# Mutating a nanobody against an Aquamicrobium lysozyme inhibitor

The target is the membrane-bound inhibitor of C-type lysozyme from Aquamicrobium, or possibly one domain of it.

Target sequence: MHHLPLIAAAGLAACVVSAPAHAQQAQPHITLPLEASGEASMNTVTYTCGGETLSVSYVNADPNFLAILPVEGKSTVFASVIAASGARYAAGQYEWWSKGDDATLRDLTAGEDAKPVLECTSASE

Starting nanobody (VHH): QLQLVESGGGLVQAGGSMRLSCAASRNIRNYHVGWHRQAPGKQRELVAKIFYSRTYYADSVKGRFTISRDNTKNTVYLQMNSLKVEDTAVYYCAAYRNGSSDYYWGQGTQVTVSS

Structure prediction before any mutation:
């Protein structure tokens, strides 16, 4: 006599498969509760980097200044940092620096003399 | 096109104060706006820059100069206090946006600090 195998095996397997399936189909998203101390803007600049296109979105929601671009195939949020010229943004070990039409993505762990990961130019309108 | 017109320069004694104005021909909300200066025989250098409420100052002017903007008047100001002879230069207003090669300059205004 025993009911042990029926309870543990059947119920858990069936329920686990059904419940997670719905959650796995939804695309996760996060809403950021940013409050700008004035007007806010978002604009997208298209760059060409070694023959490939790269779209960078600049978010200006004072005091929050962000650049959003893919790094290693993943959309990545960069936060503004101090810069004398152009505009600099950081995310982890990466720096995105926009100056005029030109922009670079650098890996800051690679040293000062390392070649940028990306060298980009925006299209003139 | 964006046009920039500087005003407020002139002659001032060392230790004095002066305010420069940079009037823009249209809305400058999304522009980085800066003051640059060029003394005789020297390279042009950035003095101060403003974007929204974020500011930058060169070390040589920190604590003496203050940059501000009034978006309702499309104008950026440079308040210069405790002026030194080495502040003598032509001061230029400049503006740019991220990802644009458009870099706009004014004609410049002379600031002369006498000892």
């Amino acid at each position: 006599m025993h009911h042990l195998p029926l309870i543990a095996a059947a119920g858990l397997a069936a329920c686990v498969v059904s419940a997670p399936a719905h959650a796995q189909q939804a695309q996760p998203h996060i809403t950021l509760p940013l409050e700008a101390s004035g007007e806010a803007s978002m604009n997208t600049v298209t760059y060409t980097c070694g023959g490939e296109t790269l779209s960078v979105s600049y978010v200006n929601a004072d005091p929050n200044f962000l650049a959003i671009l893919p790094v290693e195939g993943k959309s990545t949020v960069f936060a503004s940092v101090i810069a004398a010229s152009g505009a600099r943004y950081a995310a982890g070990q990466y720096e995105w620096w926009s100056k005029g039409d030109d922009a670079t993505l650098r890996d800051l762990t690679a040293g000062e003399d390392a070649k940028p990961v990306l060298e980009c130019t925006s299209a003139s309108e | 096109q964006l046009q920039l017109v500087e005003s407020g320069g002139g002659l001032v004694q060392a230790g004095g104060s002066m305010r420069l104005s940079c009037a823009a021909s249209r809305n400058i909300r999304n522009y980085h706006v800066g003051w640059h200066r060029q003394a005789p025989g020297k390279q042009r250098e950035l003095v101060a820059k403003i974007f929204y409420s974020r500011t930058y100052y060169a070390d040589s002017v920190k604590g003496r100069f203050t940059i501000s903007r009034d978006n309702t008047k499309n104008t950026v100001y440079l308040q210069m206090n405790s002026l030194k002879v080495e502040d003598t230069a032509v001061y230029y207003c400049a503006a740019y946006r991220n990802g644009s090669s458009d870099y706009y300059w004014g004609q410049g205004t002379q600031v002369t600090v006498s000892s």

Every structure and binding effect described here is computed rather than measured. Residues are numbered sequentially along each chain, without an antibody numbering scheme.

The target's site combines strands, bearing Tyr58, Asn60, Phe65, Ser80 and Tyr89, with loops that carry acidic Glu39 and Asp62 and a mostly nonpolar stretch from Val81 to Gly86. The starting nanobody reaches Glu39 with CDR1, lays CDR2 across Asp62, Phe65 and Ile82, and meets Tyr58, Gly86 and Tyr89 with CDR3. All mutations are in the nanobody, and each variant is made from, and compared with, the best design so far.

## Arg54Gln and Tyr96Phe

Changing arginine 54 to glutamine and tyrosine 96 to phenylalanine is predicted to be neutral, and the starting design stays. Arg54 lies against the target's Phe65 and hydrogen-bonds to its Ser80, while Tyr96 bonds to the backbone of target Gly86. Glutamine remains a hydrogen-bond donor and phenylalanine keeps the ring, which may explain the tolerance, although the variant's pose is uncertain.

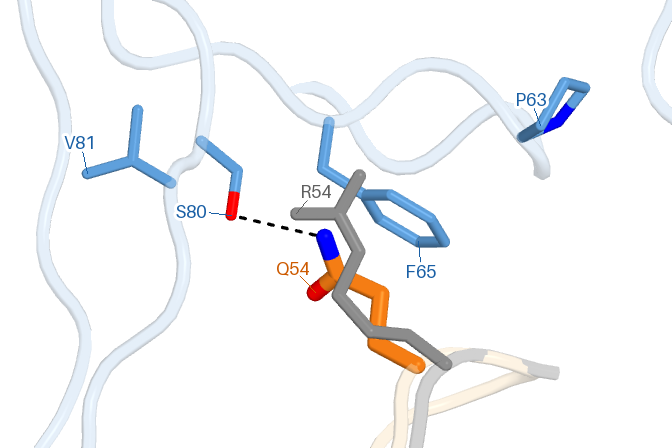
Arg54Gln is shown with the old side chain gray, the new one orange, and target residues including Phe65 and Ser80 blue. Each close-up shows one of several predicted models, with close polar atoms joined by dashes; the description keeps to bonds found in a majority of the models.

## His32Asn and Tyr56Trp

Predicted affinity is lower on mutating histidine 32 to asparagine and tyrosine 56 to tryptophan. His32 only grazes target Gly86 and Ala87, whereas Tyr56 rests on target Ile82 and Ala84. A larger ring may fit that loop poorly, but the new contacts are unresolved and either mutation could be responsible.

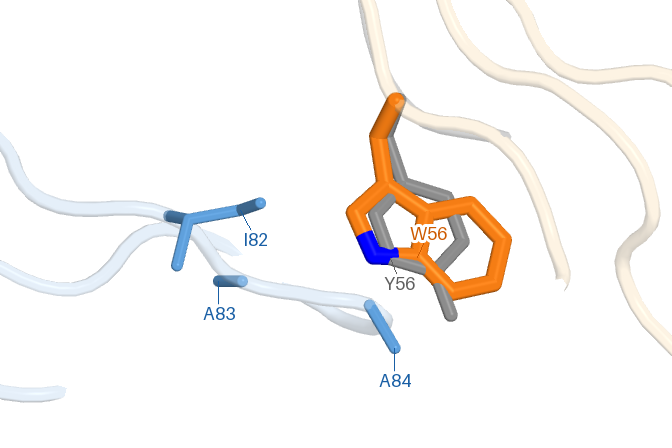
Tyr56Trp is overlaid on the earlier pose beside target Ile82, Ala83 and Ala84.

## Arg54Phe and Ser100Gly

Together, arginine 54 to phenylalanine and serine 100 to glycine are predicted to weaken binding. No reliable pose emerges. Phenylalanine cannot reproduce the side-chain hydrogen bond to target Ser80, and glycine may loosen CDR3, even though Ser100 makes little contact itself.

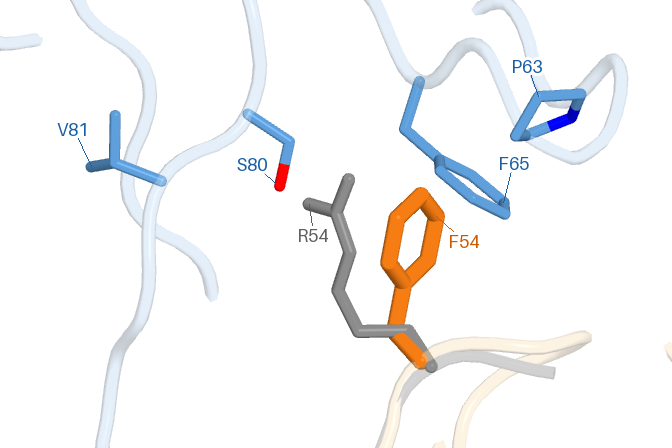
Arg54Phe is overlaid on the earlier pose near target Phe65 and Ser80.

## Arg54Trp and Tyr96Arg

The pairing of arginine 54 to tryptophan with tyrosine 96 to arginine is predicted to be deleterious. A bulky ring replaces the polar partner of target Ser80, and a flexible cation replaces the ring on target Gly86. Both are plausible mismatches, though neither new side chain can be placed with confidence.

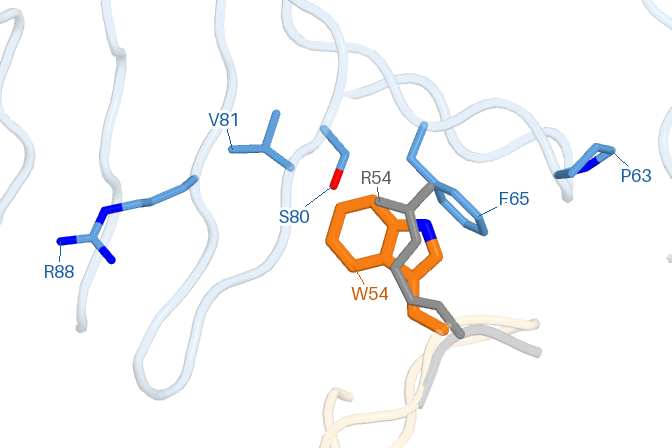
Arg54Trp is overlaid on the earlier pose with target Phe65, Ser80 and Arg88.

## Lys49Leu and Asn98Arg

Mutating lysine 49 to leucine and asparagine 98 to arginine lowers predicted affinity. Lys49 hydrogen-bonds to the target backbone at Ala83, Ala84 and Gly86, which a leucine side chain cannot do. Asn98 sits against target Tyr58 and bonds to target Tyr89, where arginine may be too long. The resulting arrangement is uncertain.

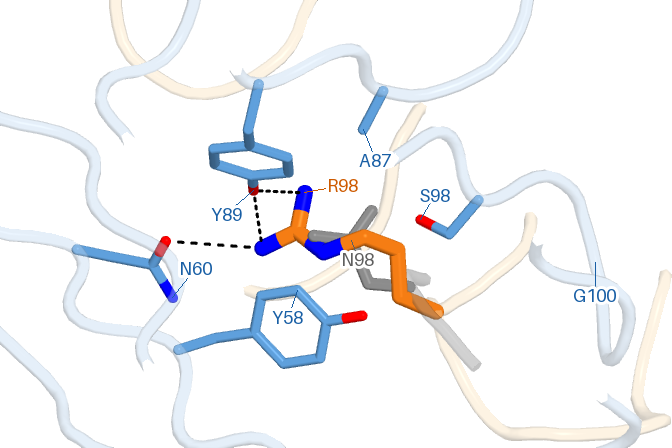
Asn98Arg appears among target Tyr58, Asn60, Ala87 and Tyr89.

## His32Ser and Ser53His

A variant combining histidine 32 to serine and serine 53 to histidine is predicted to bind more weakly. His32 makes only marginal contact, but Ser53 holds target Asp62 through both backbone and side chain. An imidazole might disturb that close pairing, an inference with no dependable pose to support it.

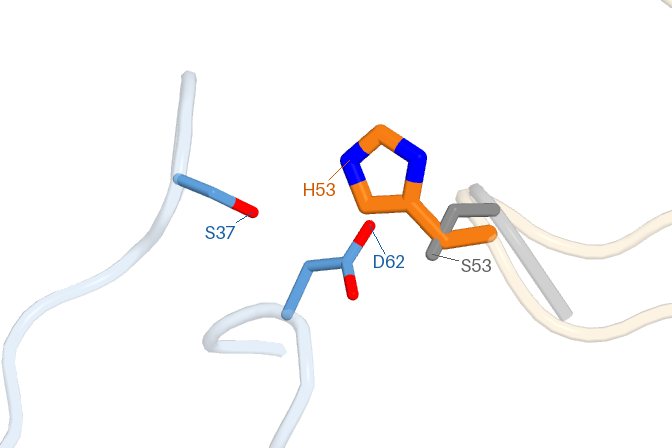
Ser53His is overlaid on the earlier pose near target Ser37 and Asp62.

## Tyr52Gly

Changing tyrosine 52 to glycine is predicted to strengthen binding greatly, and the mutation is carried forward. Tyr52 hydrogen-bonds to the target's Ser41 and touches its Asn60, Asp62 and Phe65; glycine merely brushes Asp62.

The nanobody also shifts. Its Arg29 trades a salt bridge with target Glu39 for one with Asp62, its Asn27 comes against Glu39, and its Asn30 loses a bond to Ser41. The ring, despite its contacts, may have obstructed a more favorable placement.

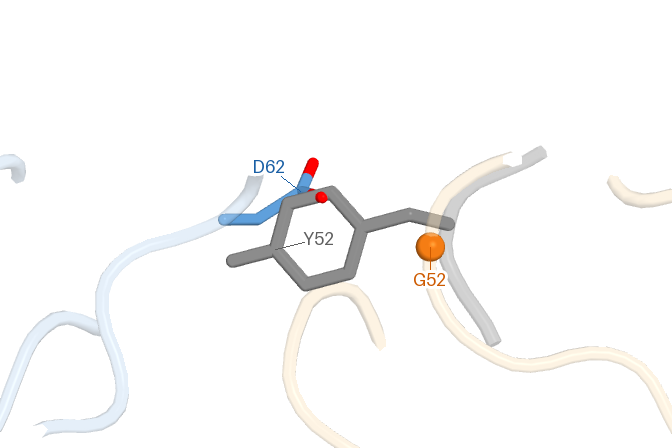
Tyr52Gly is shown beside target Asp62, with the old binder laid onto the new pose.

## Arg54Lys and Tyr96Thr

Predicted affinity is much lower after changing arginine 54 to lysine and tyrosine 96 to threonine. Arg54 now bonds to both backbone and side chain of target Ser80. Lysine keeps the charge without the branched hydrogen-bonding group, and threonine may fall short of target Gly86. The variant has no well-defined pose.

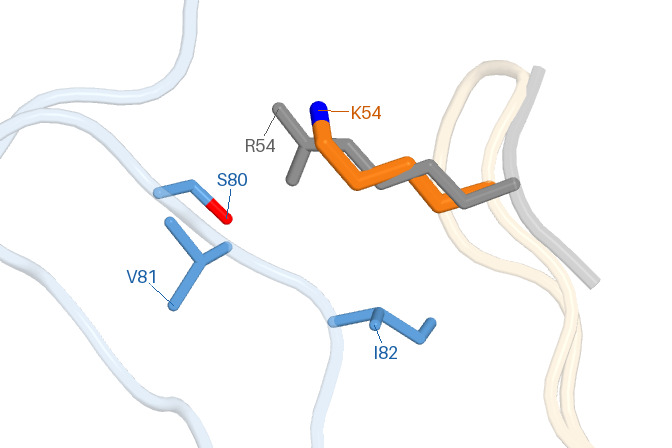
Arg54Lys is drawn with target Ser80, Val81 and Ile82.

## Ser101Met

The mutation of serine 101 to methionine is predicted to be deleterious. Serine touches target Gly100 and hydrogen-bonds to target Asp101; methionine lies against the target's Asp101 and Glu125 without that bond. A nonpolar chain probably suits these acids less well. CDR1 adjusts too, with Arg29 gaining a bond to the backbone of target Ser37 and Asn27 losing its packing against target Glu39.

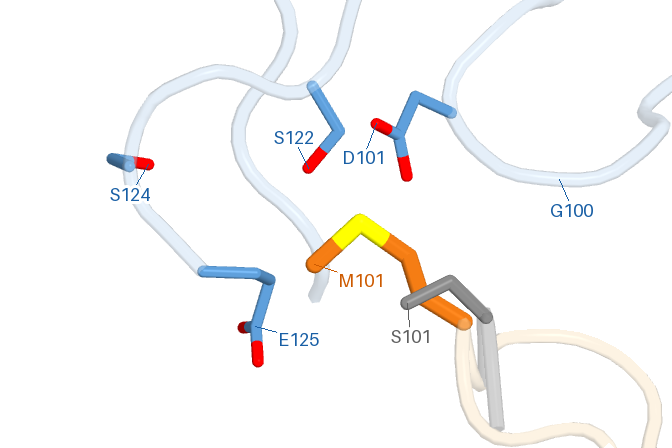
Ser101Met appears beside target Gly100, Asp101 and Glu125.

## Phe51Glu and Asp102Glu

Combined, phenylalanine 51 to glutamate and aspartate 102 to glutamate are predicted to weaken binding sharply. Phe51 meets target Phe65, while Asp102 has no lasting target contact. Putting a charge at a hydrophobic contact seems the likelier cause, but the pose is unresolved and the effects are not separated.

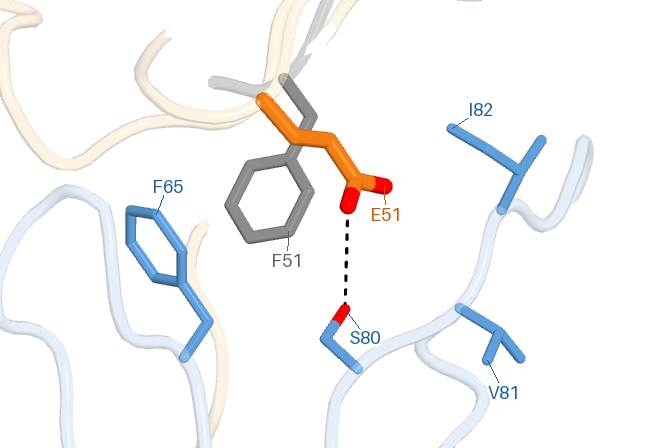
Phe51Glu is shown with target Phe65 and Ile82.

## Arg54Thr and Asn98Ile

Mutating arginine 54 to threonine and asparagine 98 to isoleucine gives far lower predicted affinity. In the best design so far, Asn98 touches target Ala87, bonds to target Tyr89 and uses its backbone to bond to target Asn60. Isoleucine has no polar side-chain group, and threonine may not reach target Ser80. Where either settles is unclear.

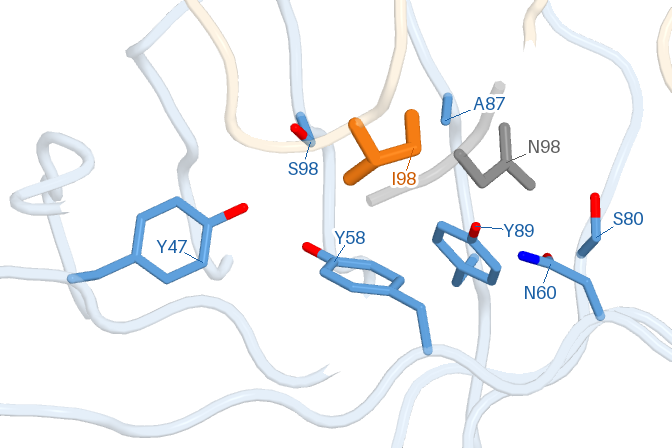
Asn98Ile is drawn among target Tyr58, Asn60, Ala87 and Tyr89.

## His32Phe

Alone, histidine 32 to phenylalanine is predicted to be strongly deleterious. Histidine's faint contact with target Gly86 and Ala87 does not explain so large an effect, and the variant yields no trustworthy pose.

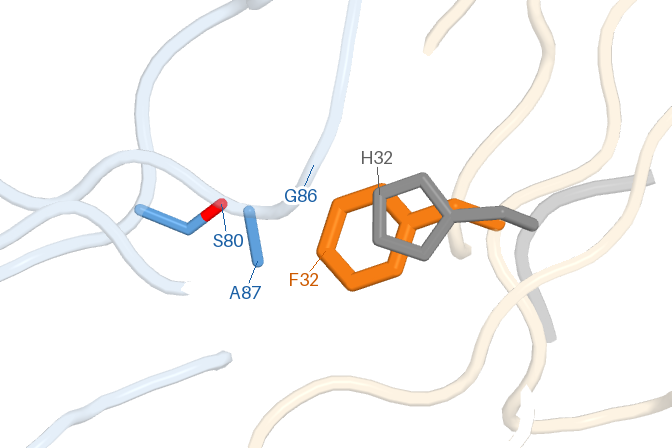
His32Phe appears near target Ser80, Gly86 and Ala87.

## Tyr96Gln

Changing tyrosine 96 to glutamine is predicted to weaken binding greatly. Tyrosine both covers target Gly86 and bonds to its backbone; glutamine's placement is uncertain. Since only the phenylalanine variant avoids a loss here, the flat ring may matter more than the hydrogen bond, as suits the exposed backbone of a glycine.

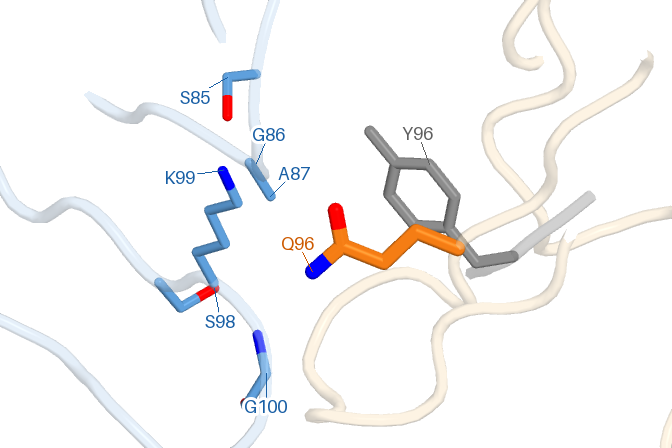
Tyr96Gln is shown beside target Ser85, Gly86 and Ala87.

## Gly52Thr

The mutation of glycine 52 to threonine is predicted to be neutral, so glycine stays. Threonine exchanges a glancing contact with target Asp62 for packing against target Phe65. This suggests that the earlier gain comes from removing bulk rather than from glycine's special flexibility.

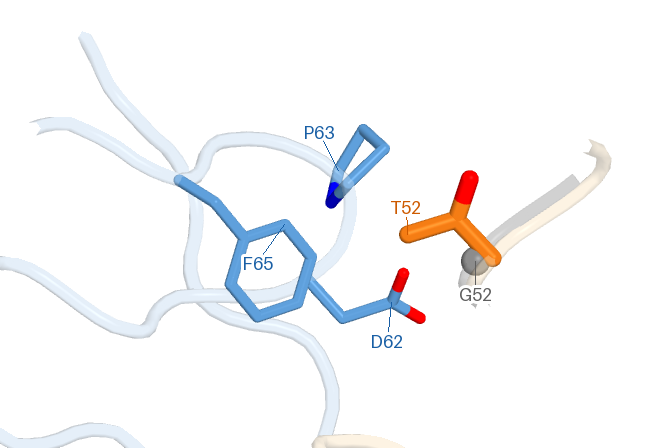
Gly52Thr is drawn with target Asp62, Pro63 and Phe65.

## Arg29Ala and Phe51Trp

With arginine 29 to alanine and phenylalanine 51 to tryptophan, predicted affinity falls steeply. Alanine cannot keep the salt bridge to target Asp62, and tryptophan may crowd target Phe65. The complex is not reliably modelled, and either change could dominate.

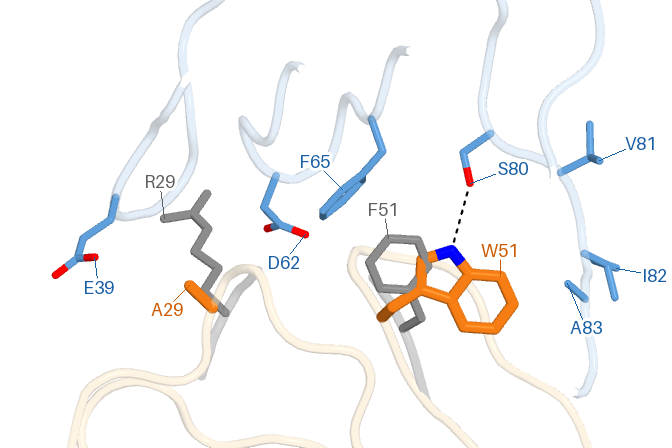
Arg29Ala and Phe51Trp appear with target Glu39, Asp62, Phe65 and Ile82.

## Asn98Trp and Ser100Asn

Pairing asparagine 98 to tryptophan with serine 100 to asparagine is predicted to be highly deleterious. Ser100 has no persistent target partner, so suspicion falls on fitting an indole where Asn98 meets target Ala87 and Tyr89. Without a credible pose, this remains conjecture.

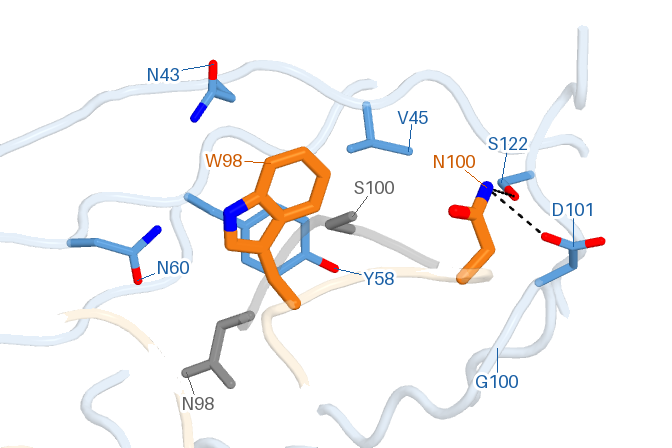
Asn98Trp and Ser100Asn are shown near target Tyr58, Asn60 and Asp101.

## Phe51Leu and Asn98Ser

Together, phenylalanine 51 to leucine and asparagine 98 to serine are predicted to be beneficial, and both are carried forward. Leucine preserves the hydrophobic contact with target Phe65. Serine keeps the bonds to the target's Asn60 and Tyr89 and leans on its Tyr58.

Elsewhere, His32 settles against target Ala87, and Lys49 touches target Ile82 while exchanging a backbone partner, Ala84, for Gly86. Asn30 leaves target Phe65, and Arg54 loses its bond to the side chain of target Ser80. The smaller residues may allow closer seating, but neither can be credited alone.

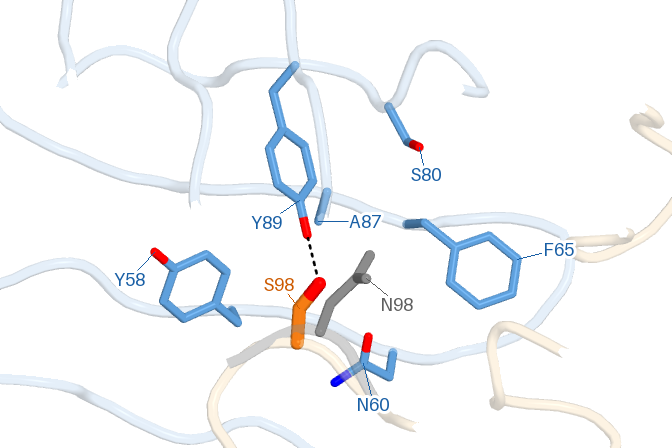
Asn98Ser is drawn among target Tyr58, Asn60 and Tyr89.

## Ser98Ile

Mutating serine 98 to isoleucine makes predicted affinity much lower. Isoleucine contacts the target's Tyr58 and Ala87 but loses the hydrogen bonds to its Asn60 and Tyr89, and nanobody Tyr56 parts from target Ala83. This isolated change suggests that position 98 needs a compact polar residue, consistent with the earlier arginine, isoleucine and tryptophan variants.

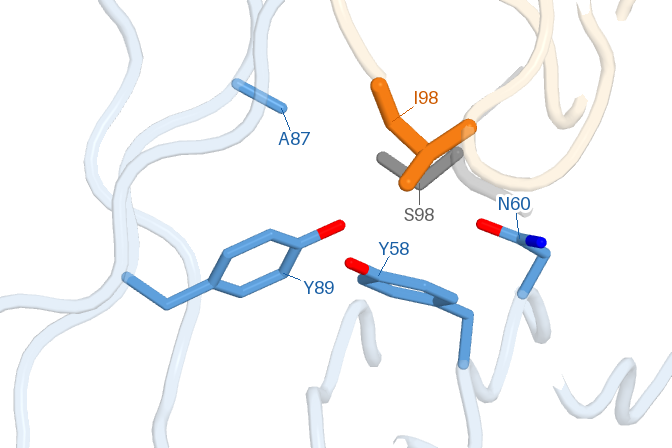
Ser98Ile appears with target Tyr58, Asn60, Ala87 and Tyr89.

## Asn27Val and Arg54Gln

Changing asparagine 27 to valine and arginine 54 to glutamine is predicted to strengthen binding, and both are kept. Valine rests against target Gly38 and Glu39, which asparagine only skims, and nanobody Asn30 gains a bond to the Gly38 backbone. Where arginine bonds to the backbone of target Ser80, glutamine bonds to that residue's side chain and to the backbone of target Ile82, still packing against Ile82. Glutamine 54 also occurs in the neutral first variant, so the gain may depend on valine or on the changed surroundings.

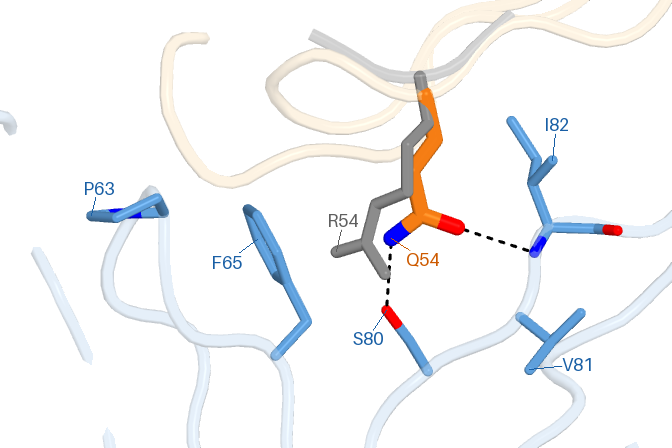
Arg54Gln is shown beside target Phe65, Ser80 and Ile82.

## The final design and what the target wants

The best design overall carries Asn27Val, Phe51Leu, Tyr52Gly, Arg54Gln and Asn98Ser. Its predicted affinity is far higher than that of the starting nanobody, and its interface is modelled with confidence.

Final sequence: QLQLVESGGGLVQAGGSMRLSCAASRVIRNYHVGWHRQAPGKQRELVAKILGSQTYYADSVKGRFTISRDNTKNTVYLQMNSLKVEDTAVYYCAAYRSGSSDYYWGQGTQVTVSS

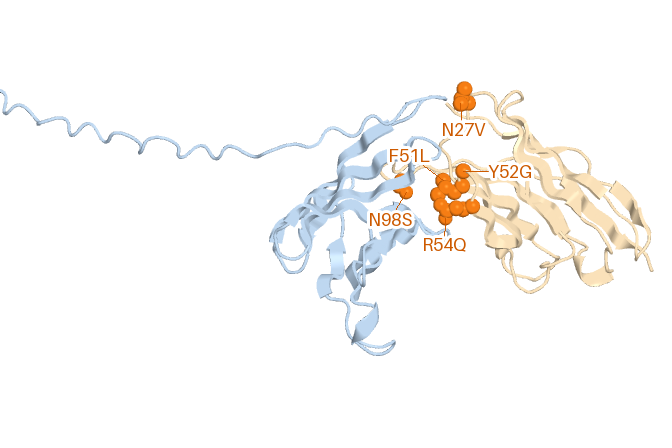
The whole final complex shows the target pale blue, the binder pale orange, and side chains that differ from the start as orange spheres.

Along the target loop from Ile82 to Gly86, the predictions favor a binder that offers hydrogen-bond donors to the backbone, through Lys49, Gln54 and Tyr96, and nonpolar surface, through Leu46, Tyr56 and the Tyr96 ring. They favor a small polar residue at binder position 98, facing target Asn60 and Tyr89, and a moderate hydrophobe at 51 for target Phe65, with a small neighbor at 52. In the final model, the target's acids pair with binder arginines: Glu39 with Arg26, and Asp62 with Arg29 and framework Arg69.

Single mutations argue against tyrosine at binder position 52, isoleucine at 98, phenylalanine at 32, methionine at 101 and loss of the ring at 96. Paired mutations caution, less directly, against aromatics at 54, charge or extra bulk at 51, and removal of Lys49 or Arg29. Overall, the predictions favor compact side chains that preserve polar pairings over larger ones that only add surface.